# Fitting a minibinder to Csm2

A surface that mixes exposed aromatic rings with charged side chains poses a chemical problem: a binder must cover the rings without leaving the charges stripped of water and unpaired. Such was the site on CRISPR type III A-associated protein Csm2 from Staphylothermus, faced here by a helical minibinder of 74 residues. All structures and binding effects described are computed predictions, and none was measured.

Target sequence: MSYKYHRDILVNTYLDIVKNKNYDLILQNIAKYGKNYIKDTSKTAYRKIHSILTSILDKLLSNPGDREKYIADLVESTILIRYQAERKQLNWNLSKELVGILETFLKQIRNLDAESLRVHVRTIKMIIDSILAFYYNQFK

Starting binder: MRKYTEQELVEDAEFVQIRLLMYIEKNPGLSLEELEEAIKEDYDMYRDQYKGNKLADKIADEFEKGLIEYVRSR

A model of the two together, with the target as the first chain:
Amino acid sequence: MSYKYHRDILVNTYLDIVKNKNYDLILQNIAKYGKNYIKDTSKTAYRKIHSILTSILDKLLSNPGDREKYIADLVESTILIRYQAERKQLNWNLSKELVGILETFLKQIRNLDAESLRVHVRTIKMIIDSILAFYYNQFK
Amino acid sequence: MRKYTEQELVEDAEFVQIRLLMYIEKNPGLSLEELEEAIKEDYDMYRDQYKGNKLADKIADEFEKGLIEYVRSR
């Protein structure tokens, strides 16, 4: 596992939860620091990213044996996230860490057993869901 | 290109500081060299985010210096 994300709160929340199943970190870290991550973030842009990722992640939860079908979609989602950040529609730190989470997941996706795959997918979904839920009225 | 206010640049530099302080607290066994390297790395990333912005460079220098002094005095 790469440690280049040592100071990245969202990436480390993902990594801690997939390893230790300490899901309460969502409440601690997202509720506490999510405001910093949604600064200057368009609600429209975030909801678009959220919708695309949720669609892919829901399909993975339903069809873990079909994971190869969704690798390209996940790569495309990282490209879209970077594009929205370049357009100043997503906070730079948010975009960097969402891409970091997705790239970390992509490196492992082929090698995870079905239960581990489900844990990774649910954790990513919980992070992106909680950002929207906790800060729905605080986006740009 | 959107212009950044001083307050926006300071708020981002403070967020870098928050993340570094959490890292330091969670890793009490790190050497001074490891701590200074982490501080430098994170403020270099901040400088790159605001590349070409002289005010951002000044803010990064001030935060980096202050945090290095903090870890040296612990």
């Amino acid at each position: 596992m790469s440690y280049k994300y040592h100071r990245d709160i969202l990436v480390n929340t993902y990594l801690d939860i997939v390893k230790n199943k300490n899901y309460d970190l969502i409440l601690q870290n997202i509720a506490k620091y999510g405001k910093n991550y949604i600064k200057d973030t368009s609600k429209t842009a975030y909801r678009k990213i959220h919708s695309i990722l949720t669609s892919i992640l829901d399909k993975l939860l339903s069809n873990p044996g079909d994971r190869e079908k969704y690798i390209a979609d996940l790569v495309e989602s990282t490209i879209l996230i970077r594009y929205q950040a370049e357009r100043k529609q997503l906070n730079w730190n948010l975009s960097k860490e969402l891409v970091g989470i997705l790239e970390t997941f992509l490196k492992q996706i082929r090698n995870l057993d079905a239960e581990s795959l489900r844990v990774h997918v649910r954790t990513i979904k919980m992070i992106i869901d909680s950002i929207l839920a906790f800060y729905y009225n605080q986006f740009k | 290109m959107r212009k950044y206010t001083e307050q926006e640049l300071v708020e981002d530099a403070e967020f870098v500081q928050i993340r570094l302080l959490m890292y330091i607290e969670k890793n009490p066994g790190l050497s001074l060299e490891e701590l200074e390297e982490a501080i430098k790395e994170d403020y270099d990333m901040y400088r790159d985010q605001y590349k070409g912005n002289k005010l951002a460079d000044k803010i990064a220098d001030e935060f980096e210096k202050g945090l290095i002094e903090y870890v040296r005095s612990r």

At the start, binder helix 1 laid F15, I18 and M22 against a patch formed by target I9, Y33, N36 and Y37, while its E11 and D12 paired with target K39. Helix 2 offered E41 and D42 to target R7, and Q49 to target W92. A script chose the edits, and each trial modified the best design so far, called the incumbent.

## Trial 1: M22->Q + Q49->N

At first pass, M22->Q + Q49->N seemed to help predicted binding. Binder position 22 exchanged packing on target I9 and Y33 for a hydrogen bond to Y33. The shorter N49 still touched target W92 and added a backbone hydrogen bond with target K88. Binder D12 gave up target K39 to hydrogen-bond with W92, against which binder V16 now packed. The new polar contacts may explain the gain, though neither edit was isolated. Both were kept.

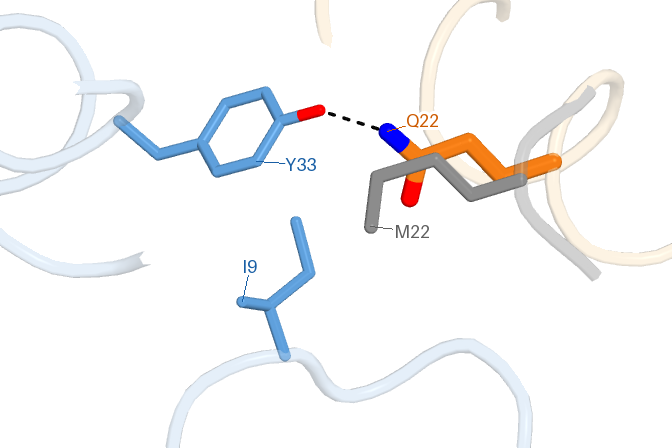
Binder M22->Q beside target I9 and Y33, with the old side chain gray, the new one orange and target residues blue. Throughout, dashed lines are the polar contacts of just the one model drawn; the text goes by what most predictions agree on, which may be fewer bonds.

## Trial 2: E11->V

Once E11->V was made, the binder was expected to grip far more loosely than the incumbent, and no reliable pose emerged. E11, on helix 1, had formed a salt bridge with target K39. Valine cannot pair with lysine, and its branched side chain also suits helices less well. The edit was dropped.

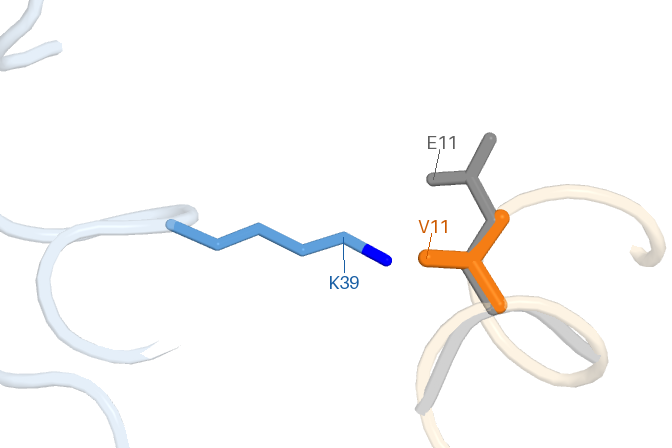
E11->V near target K39, with the variant laid onto the earlier pose.

## Trial 3: L20->F + Y23->F

The L20->F + Y23->F variant probably bound worse, according to the prediction. On helix 1, leucine 20 had packed against target R7, but phenylalanine only grazed it. Without its hydroxyl, ring 23 kept R7 and exchanged target H6 for Y5. Poorer packing around R7 was a possible cause, and neither edit was retained.

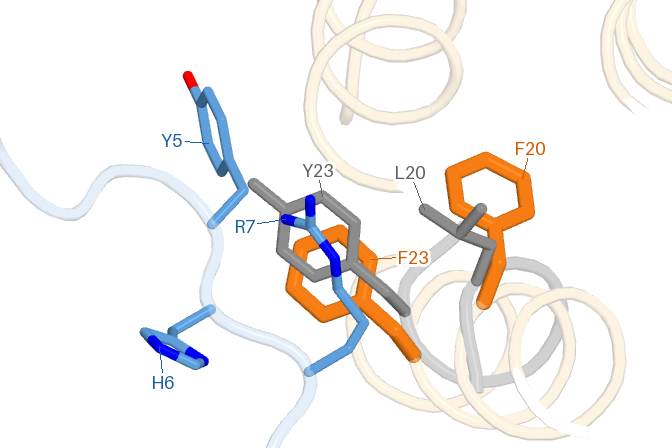
L20->F + Y23->F with target Y5, H6 and R7.

## Trial 4: R19->K + Y23->E + E41->K

For R19->K + Y23->E + E41->K, predicted affinity fell steeply from the incumbent's, with no dependable pose. Binder R19 had touched target I9 and hydrogen-bonded to N93, Y23 had covered target H6 and R7, and E41 had paired with R7. Removing a ring and reversing a charge beside the same arginine plausibly did the damage. All three edits were discarded.

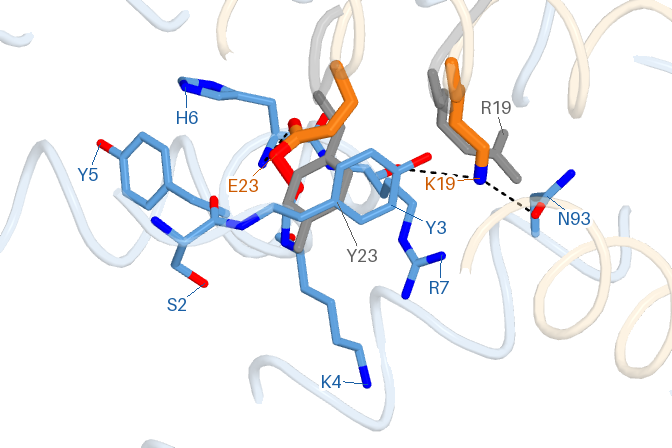
R19->K + Y23->E with target S2, Y3, K4, Y5, H6, R7 and N93.

## Trial 5: D42->W

On first assessment, D42->W seemed to hurt predicted binding badly. The helix 2 aspartate had both packed against target R7 and formed a salt bridge with it. Tryptophan removed the charge and added considerable bulk, either of which could explain why the binder found no settled position. D42 stayed.

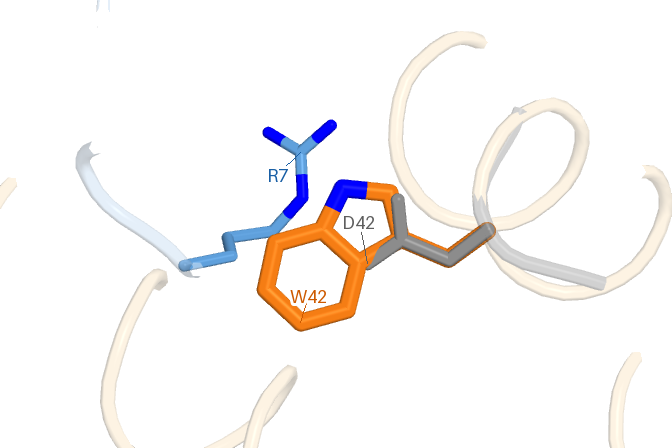
D42->W near target R7, with the variant laid onto the earlier pose.

## Trial 6: L30->E + I59->V

With L30->E + I59->V in place, the binder was predicted to grip more tightly than the incumbent. Loop residue L30 had made no steady contact, whereas glutamate reached target K4 and formed a salt bridge. Position 59, on helix 3, remained off the interface. Elsewhere, binder D12 and N49 gained hydrogen bonds to target N93 and K88 respectively, and M45 met target W92. The new charge pair was a plausible contributor, and both edits were carried forward.

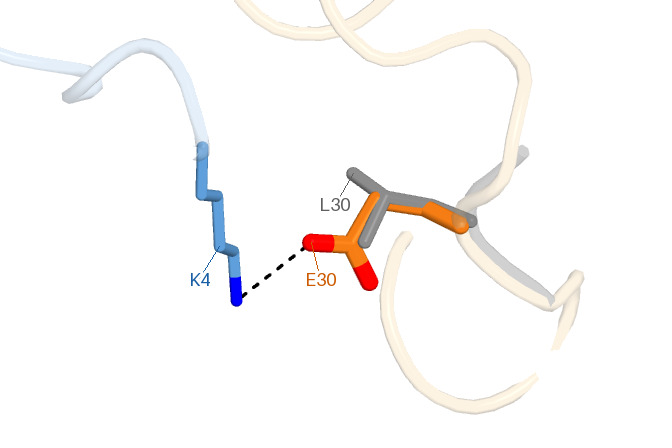
L30->E beside target K4, with the old binder laid onto the new pose.

## Trial 7: D12->E + L20->F

The D12->E + L20->F variant was modelled as binding much worse. The longer acid kept its hydrogen bonds to target W92 and N93 and added N91, but no longer packed on W92. F20 made fuller contact with target R7 than leucine had. However, binder M45 left W92 and N49 lost one hydrogen bond to target K88, suggesting that the larger side chains displaced helix 2. Both edits were dropped.

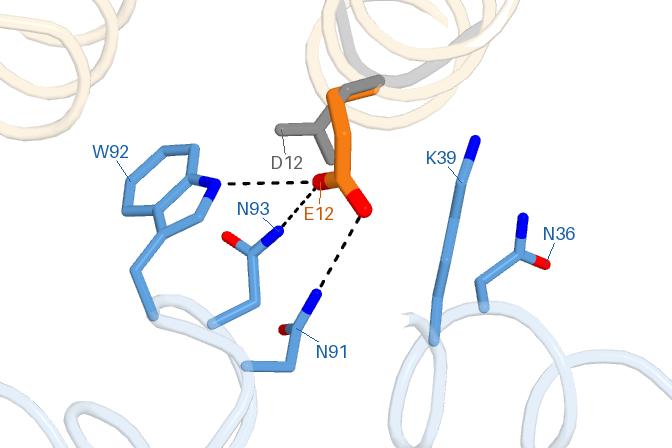
D12->E with target N36, K39, N91, W92 and N93.

## Trial 8: K26->R

For K26->R, computed affinity improved on the incumbent's. Both side chains packed against target Y5 from helix 1, although arginine's flat guanidinium group may suit an aromatic ring better. Binder E8 also exchanged its backbone hydrogen bond with target K39 for a salt bridge, while binder R2 drew near that like charge. The contacts gave no decisive explanation. R26 joined the incumbent.

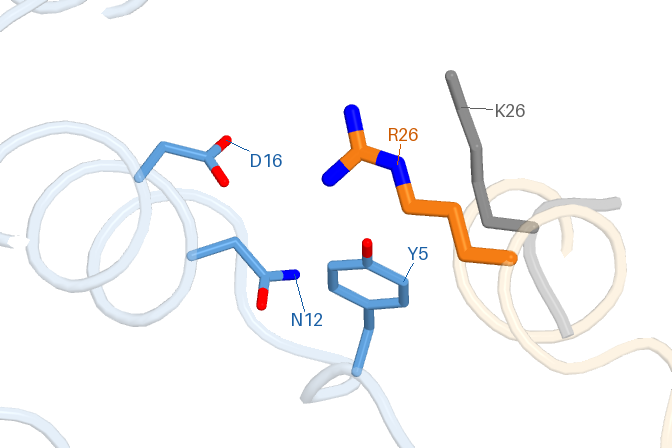
K26->R with target Y5, N12 and D16.

## Trial 9: F15->L + N49->W

At first pass, F15->L + N49->W seemed very harmful to predicted binding, leaving no credible pose. Binder F15 had touched target I9, Y33, N36, Y37 and N93, a broad patch that leucine would cover less fully. Tryptophan replaced a small amide that hydrogen-bonded to target K88 beside W92. Either change could have spoiled the fit, and neither was kept.

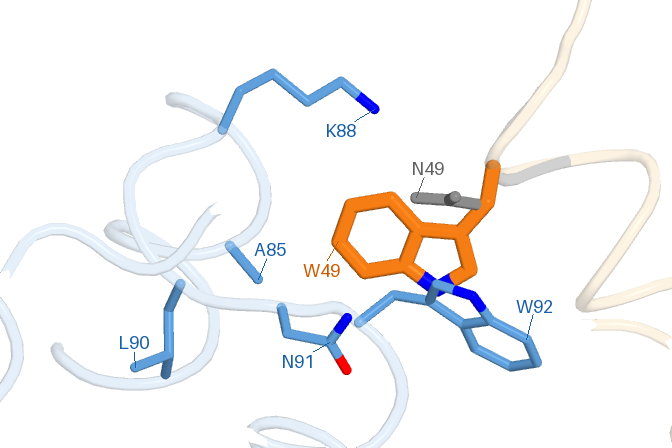
N49->W with target A85, K88, L90, N91 and W92, the variant laid onto the earlier pose.

## Trial 10: D12->I + L20->A

Once D12->I + L20->A was made, the expected grip was far looser than the incumbent's and the pose was unresolved. Isoleucine could not reproduce the hydrogen bonds from binder D12 to target W92 and N93. L20 had only brushed target R7, so D12 seemed the costlier loss, though alanine might also have weakened the binder's own packing. The pair was rejected.

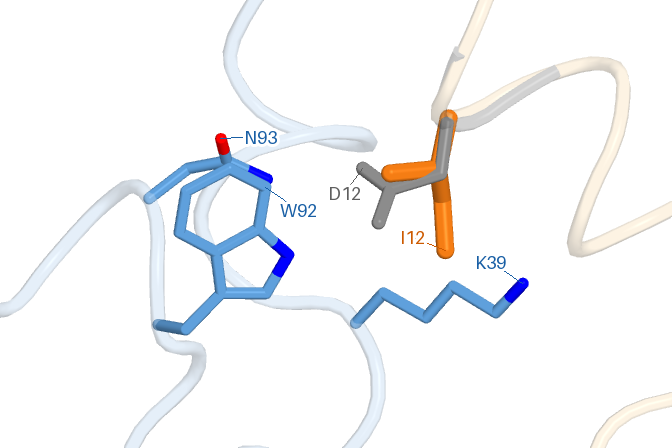
D12->I with target K39, W92 and N93, the variant laid onto the earlier pose.

## Trial 11: Y46->M

The Y46->M variant probably bound worse, by the computed comparison. Methionine still reached target W92 from helix 2, but binder D12 stopped packing on that ring and paired with target K39, which lost its salt bridge to binder E8. A rigid tyrosine may have organized the contacts around W92 better than a flexible chain could. Y46 was retained.

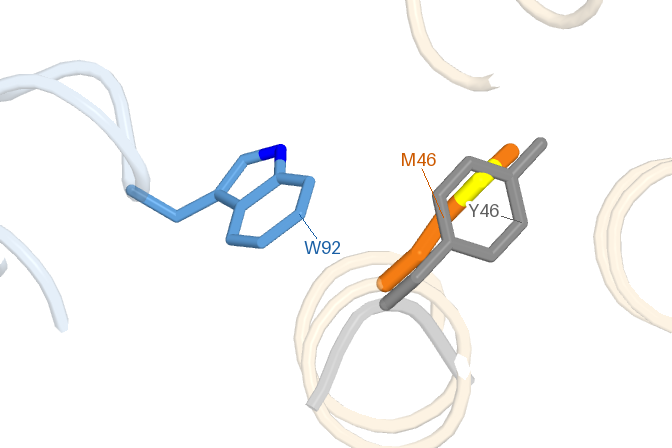
Y46->M beside target W92.

## Trial 12: Y23->E + A38->G

For Y23->E + A38->G, predicted affinity declined sharply, and no trustworthy pose remained. Binder Y23 and A38 had packed on target R7 from helices 1 and 2. Glutamate offered a complementary charge but no ring, while glycine removed a methyl group and could loosen its helix. Charge apparently did not compensate for lost packing, and both edits were discarded.

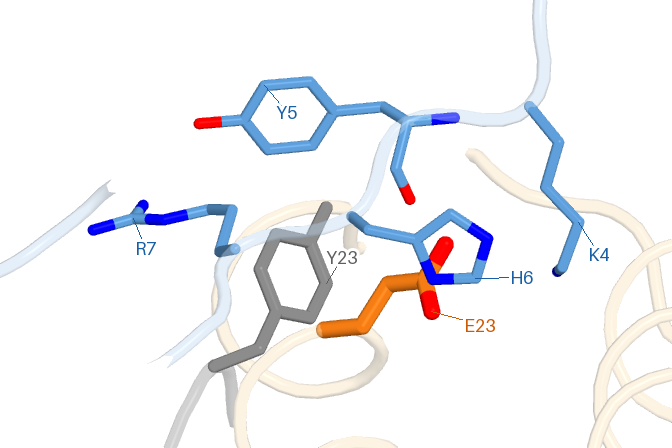
Y23->E with target K4, Y5, H6 and R7.

## Trial 13: E11->M + L20->F

On first assessment, E11->M + L20->F seemed to hurt predicted binding severely, and the binder's placement became uncertain. In the incumbent, E11 had no steady target contact and L20 scarcely met target R7, so lost contacts did not explain the result. Both replacements of E11 had removed negative charge near target K39, but F20 had also appeared only in poorer variants. Neither edit was kept.

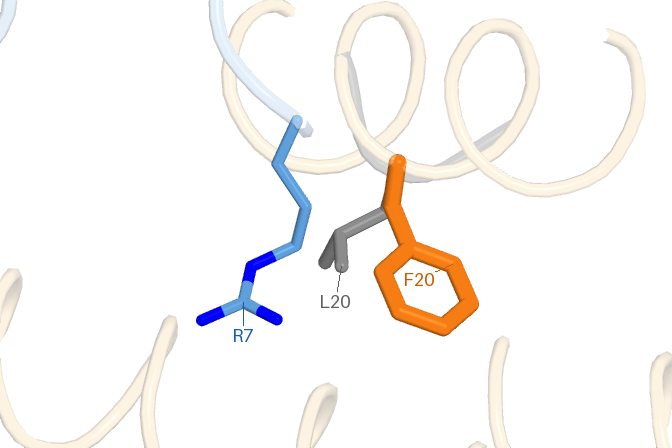
L20->F near target R7, with the variant laid onto the earlier pose.

## Trial 14: E8->L + Y23->F

With E8->L + Y23->F in place, the binder was expected to hold more loosely than the incumbent. Leucine 8, on helix 1, lost the salt bridge to target K39 and rested against target D40, although binder E11 took over the pairing. F23 packed on target H6 and R7. Binder R19 lost its salt bridge to target E97, and R26 left target Y5. These losses may have outweighed the new contacts, and the incumbent stood.

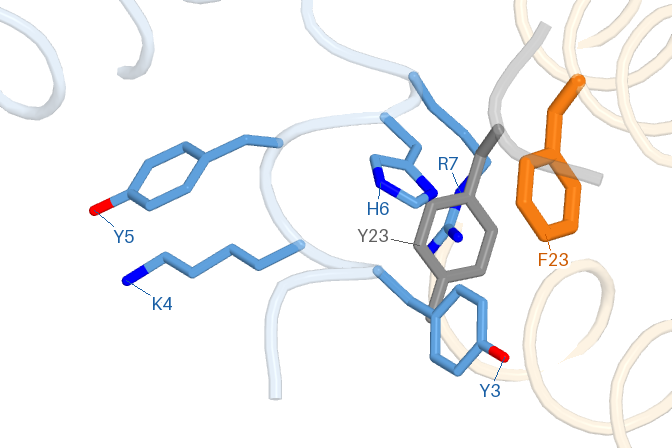
Y23->F with target Y3, K4, Y5, H6 and R7.

## Trial 15: Y50->E

The Y50->E variant was predicted to bind much worse, with no convincing pose. Binder Y50, on helix 2, had only skimmed target W92, too little contact to explain so large an effect. The ring may instead have supported the binder's own structure, or a charge may have been unwelcome there. Y50 stayed.

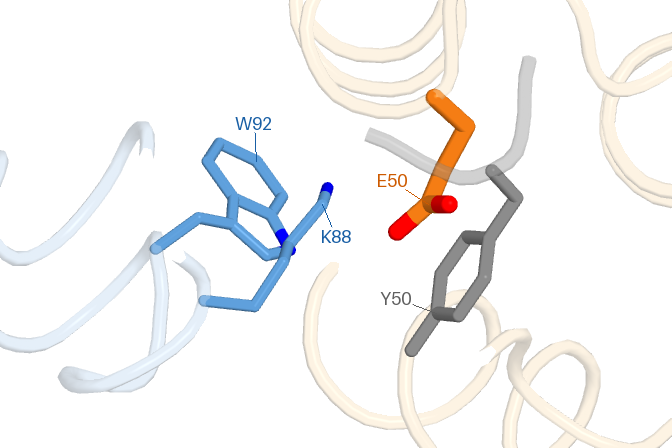
Y50->E with target K88 and W92.

## Trial 16: E30->L + N49->H

For E30->L + N49->H, modelled affinity fell below the incumbent's. Restoring leucine to the binder loop removed the salt bridge with target K4. Histidine 49 still packed on target W92 but lost asparagine's hydrogen bonds to K88. Both edits thus removed polar contacts, and their separate costs were unknown. Neither was adopted.

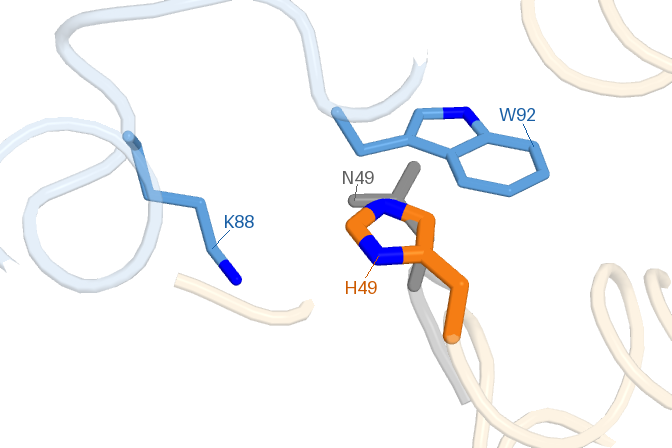
N49->H with target K88 and W92.

## Trial 17: D42->T

At first pass, D42->T seemed to hurt predicted binding. Threonine packed against target H6 and hydrogen-bonded to it, but gave up aspartate's packing and salt bridge with R7. Since both a small and a large neutral replacement had fared worse, the charge at binder position 42 probably mattered. D42 was retained.

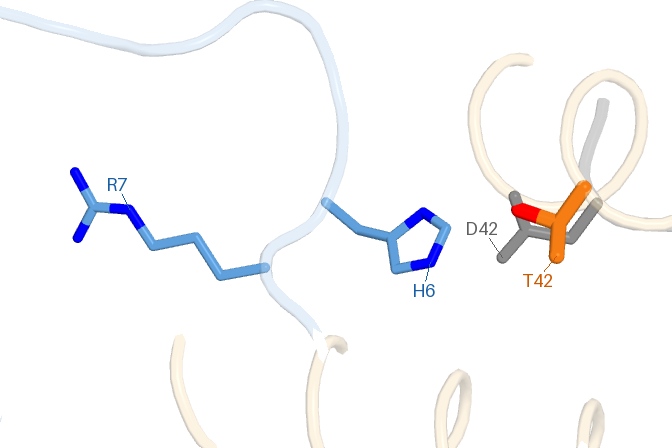
D42->T with target H6 and R7.

## Trial 18: E6->K + R19->K + L20->I

Once E6->K + R19->K + L20->I was made, the predicted grip was tighter than the incumbent's. All three sites lay on helix 1. K19 preserved arginine's contacts with target I9, N93 and E97, stayed near the like charge of K96, and added packing on R7. Position 6 remained off the interface, and I20, like leucine, only grazed R7. No edit could be credited alone, but R19->K now looked an unlikely sole cause of the decline in trial 4. All three were kept.

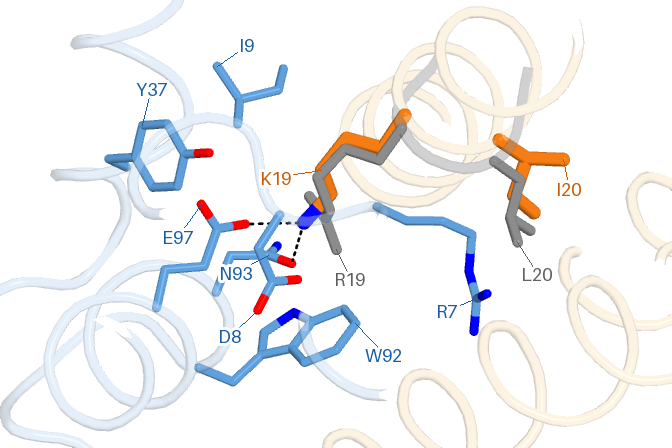
R19->K + L20->I with target R7, D8, I9, Y37, W92, N93 and E97.

## Trial 19: F15->Y + K19->R

The F15->Y + K19->R variant bound far worse in the prediction and had no secure pose. Arginine replaced the lysine lying between target R7, I9, N93 and E97, but earlier incumbents had accommodated it. Suspicion therefore fell mainly on the new hydroxyl at binder position 15, which may have been crowded in the patch around target I9, Y33 and Y37. Both edits were dropped.

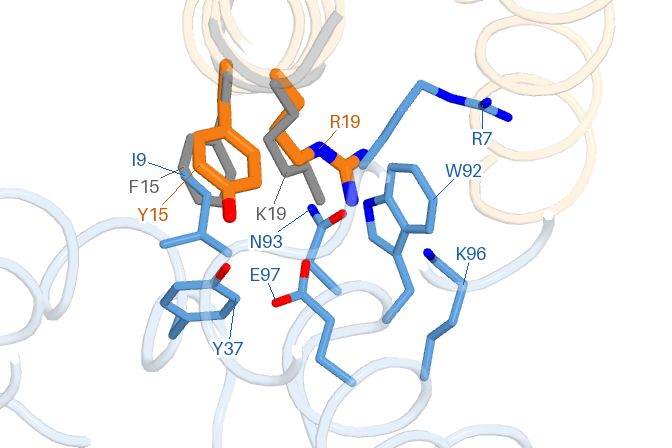
F15->Y + K19->R with target R7, I9, Y37, W92, N93, K96 and E97, the variant laid onto the earlier pose.

## What the predictions favor

The best design came from trial 18 and carried E6->K + R19->K + L20->I + M22->Q + K26->R + L30->E + Q49->N + I59->V. It was predicted to bind far better than the starting binder, with a confidently modelled interface.

Final binder: MRKYTKQELVEDAEFVQIKILQYIERNPGESLEELEEAIKEDYDMYRDNYKGNKLADKVADEFEKGLIEYVRSR

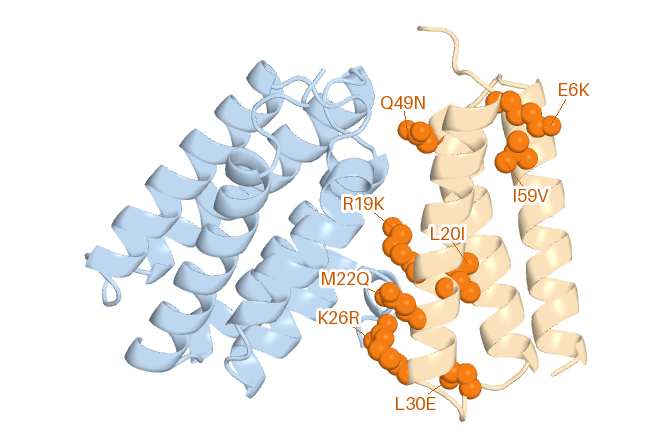
The final complex, with the target pale blue, the binder pale orange and side chains that differ from the start as orange spheres.

The predictions favored phenylalanine at binder position 15 over the target's I9, Y33 and Y37 patch, with I18 alongside and Q22 hydrogen-bonding to Y33. Target R7 was best served by both charge and packing, from the binder's acidic E41 and D42 and from Y23 and A38. Target W92 suited a border of binder V16, M45 and Y46, with short polar side chains at 12 and 49 hydrogen-bonding to target W92, N93 and K88.

At the margins, the favored design paired binder K19 with target E97 and R2 with target D40, and kept the acids E8 and E11 on the side facing target K39. R26 and E30 arrived with predicted gains, although neither held a steady contact in the final model.

The predictions argued against neutralizing D42 or E11, replacing Y46 with methionine, or putting an acid at 50. Changes at 12, 15 or 23, phenylalanine at 20 and rings at 49 also appeared only in poorer variants, though always alongside other edits, so those cautions are less certain.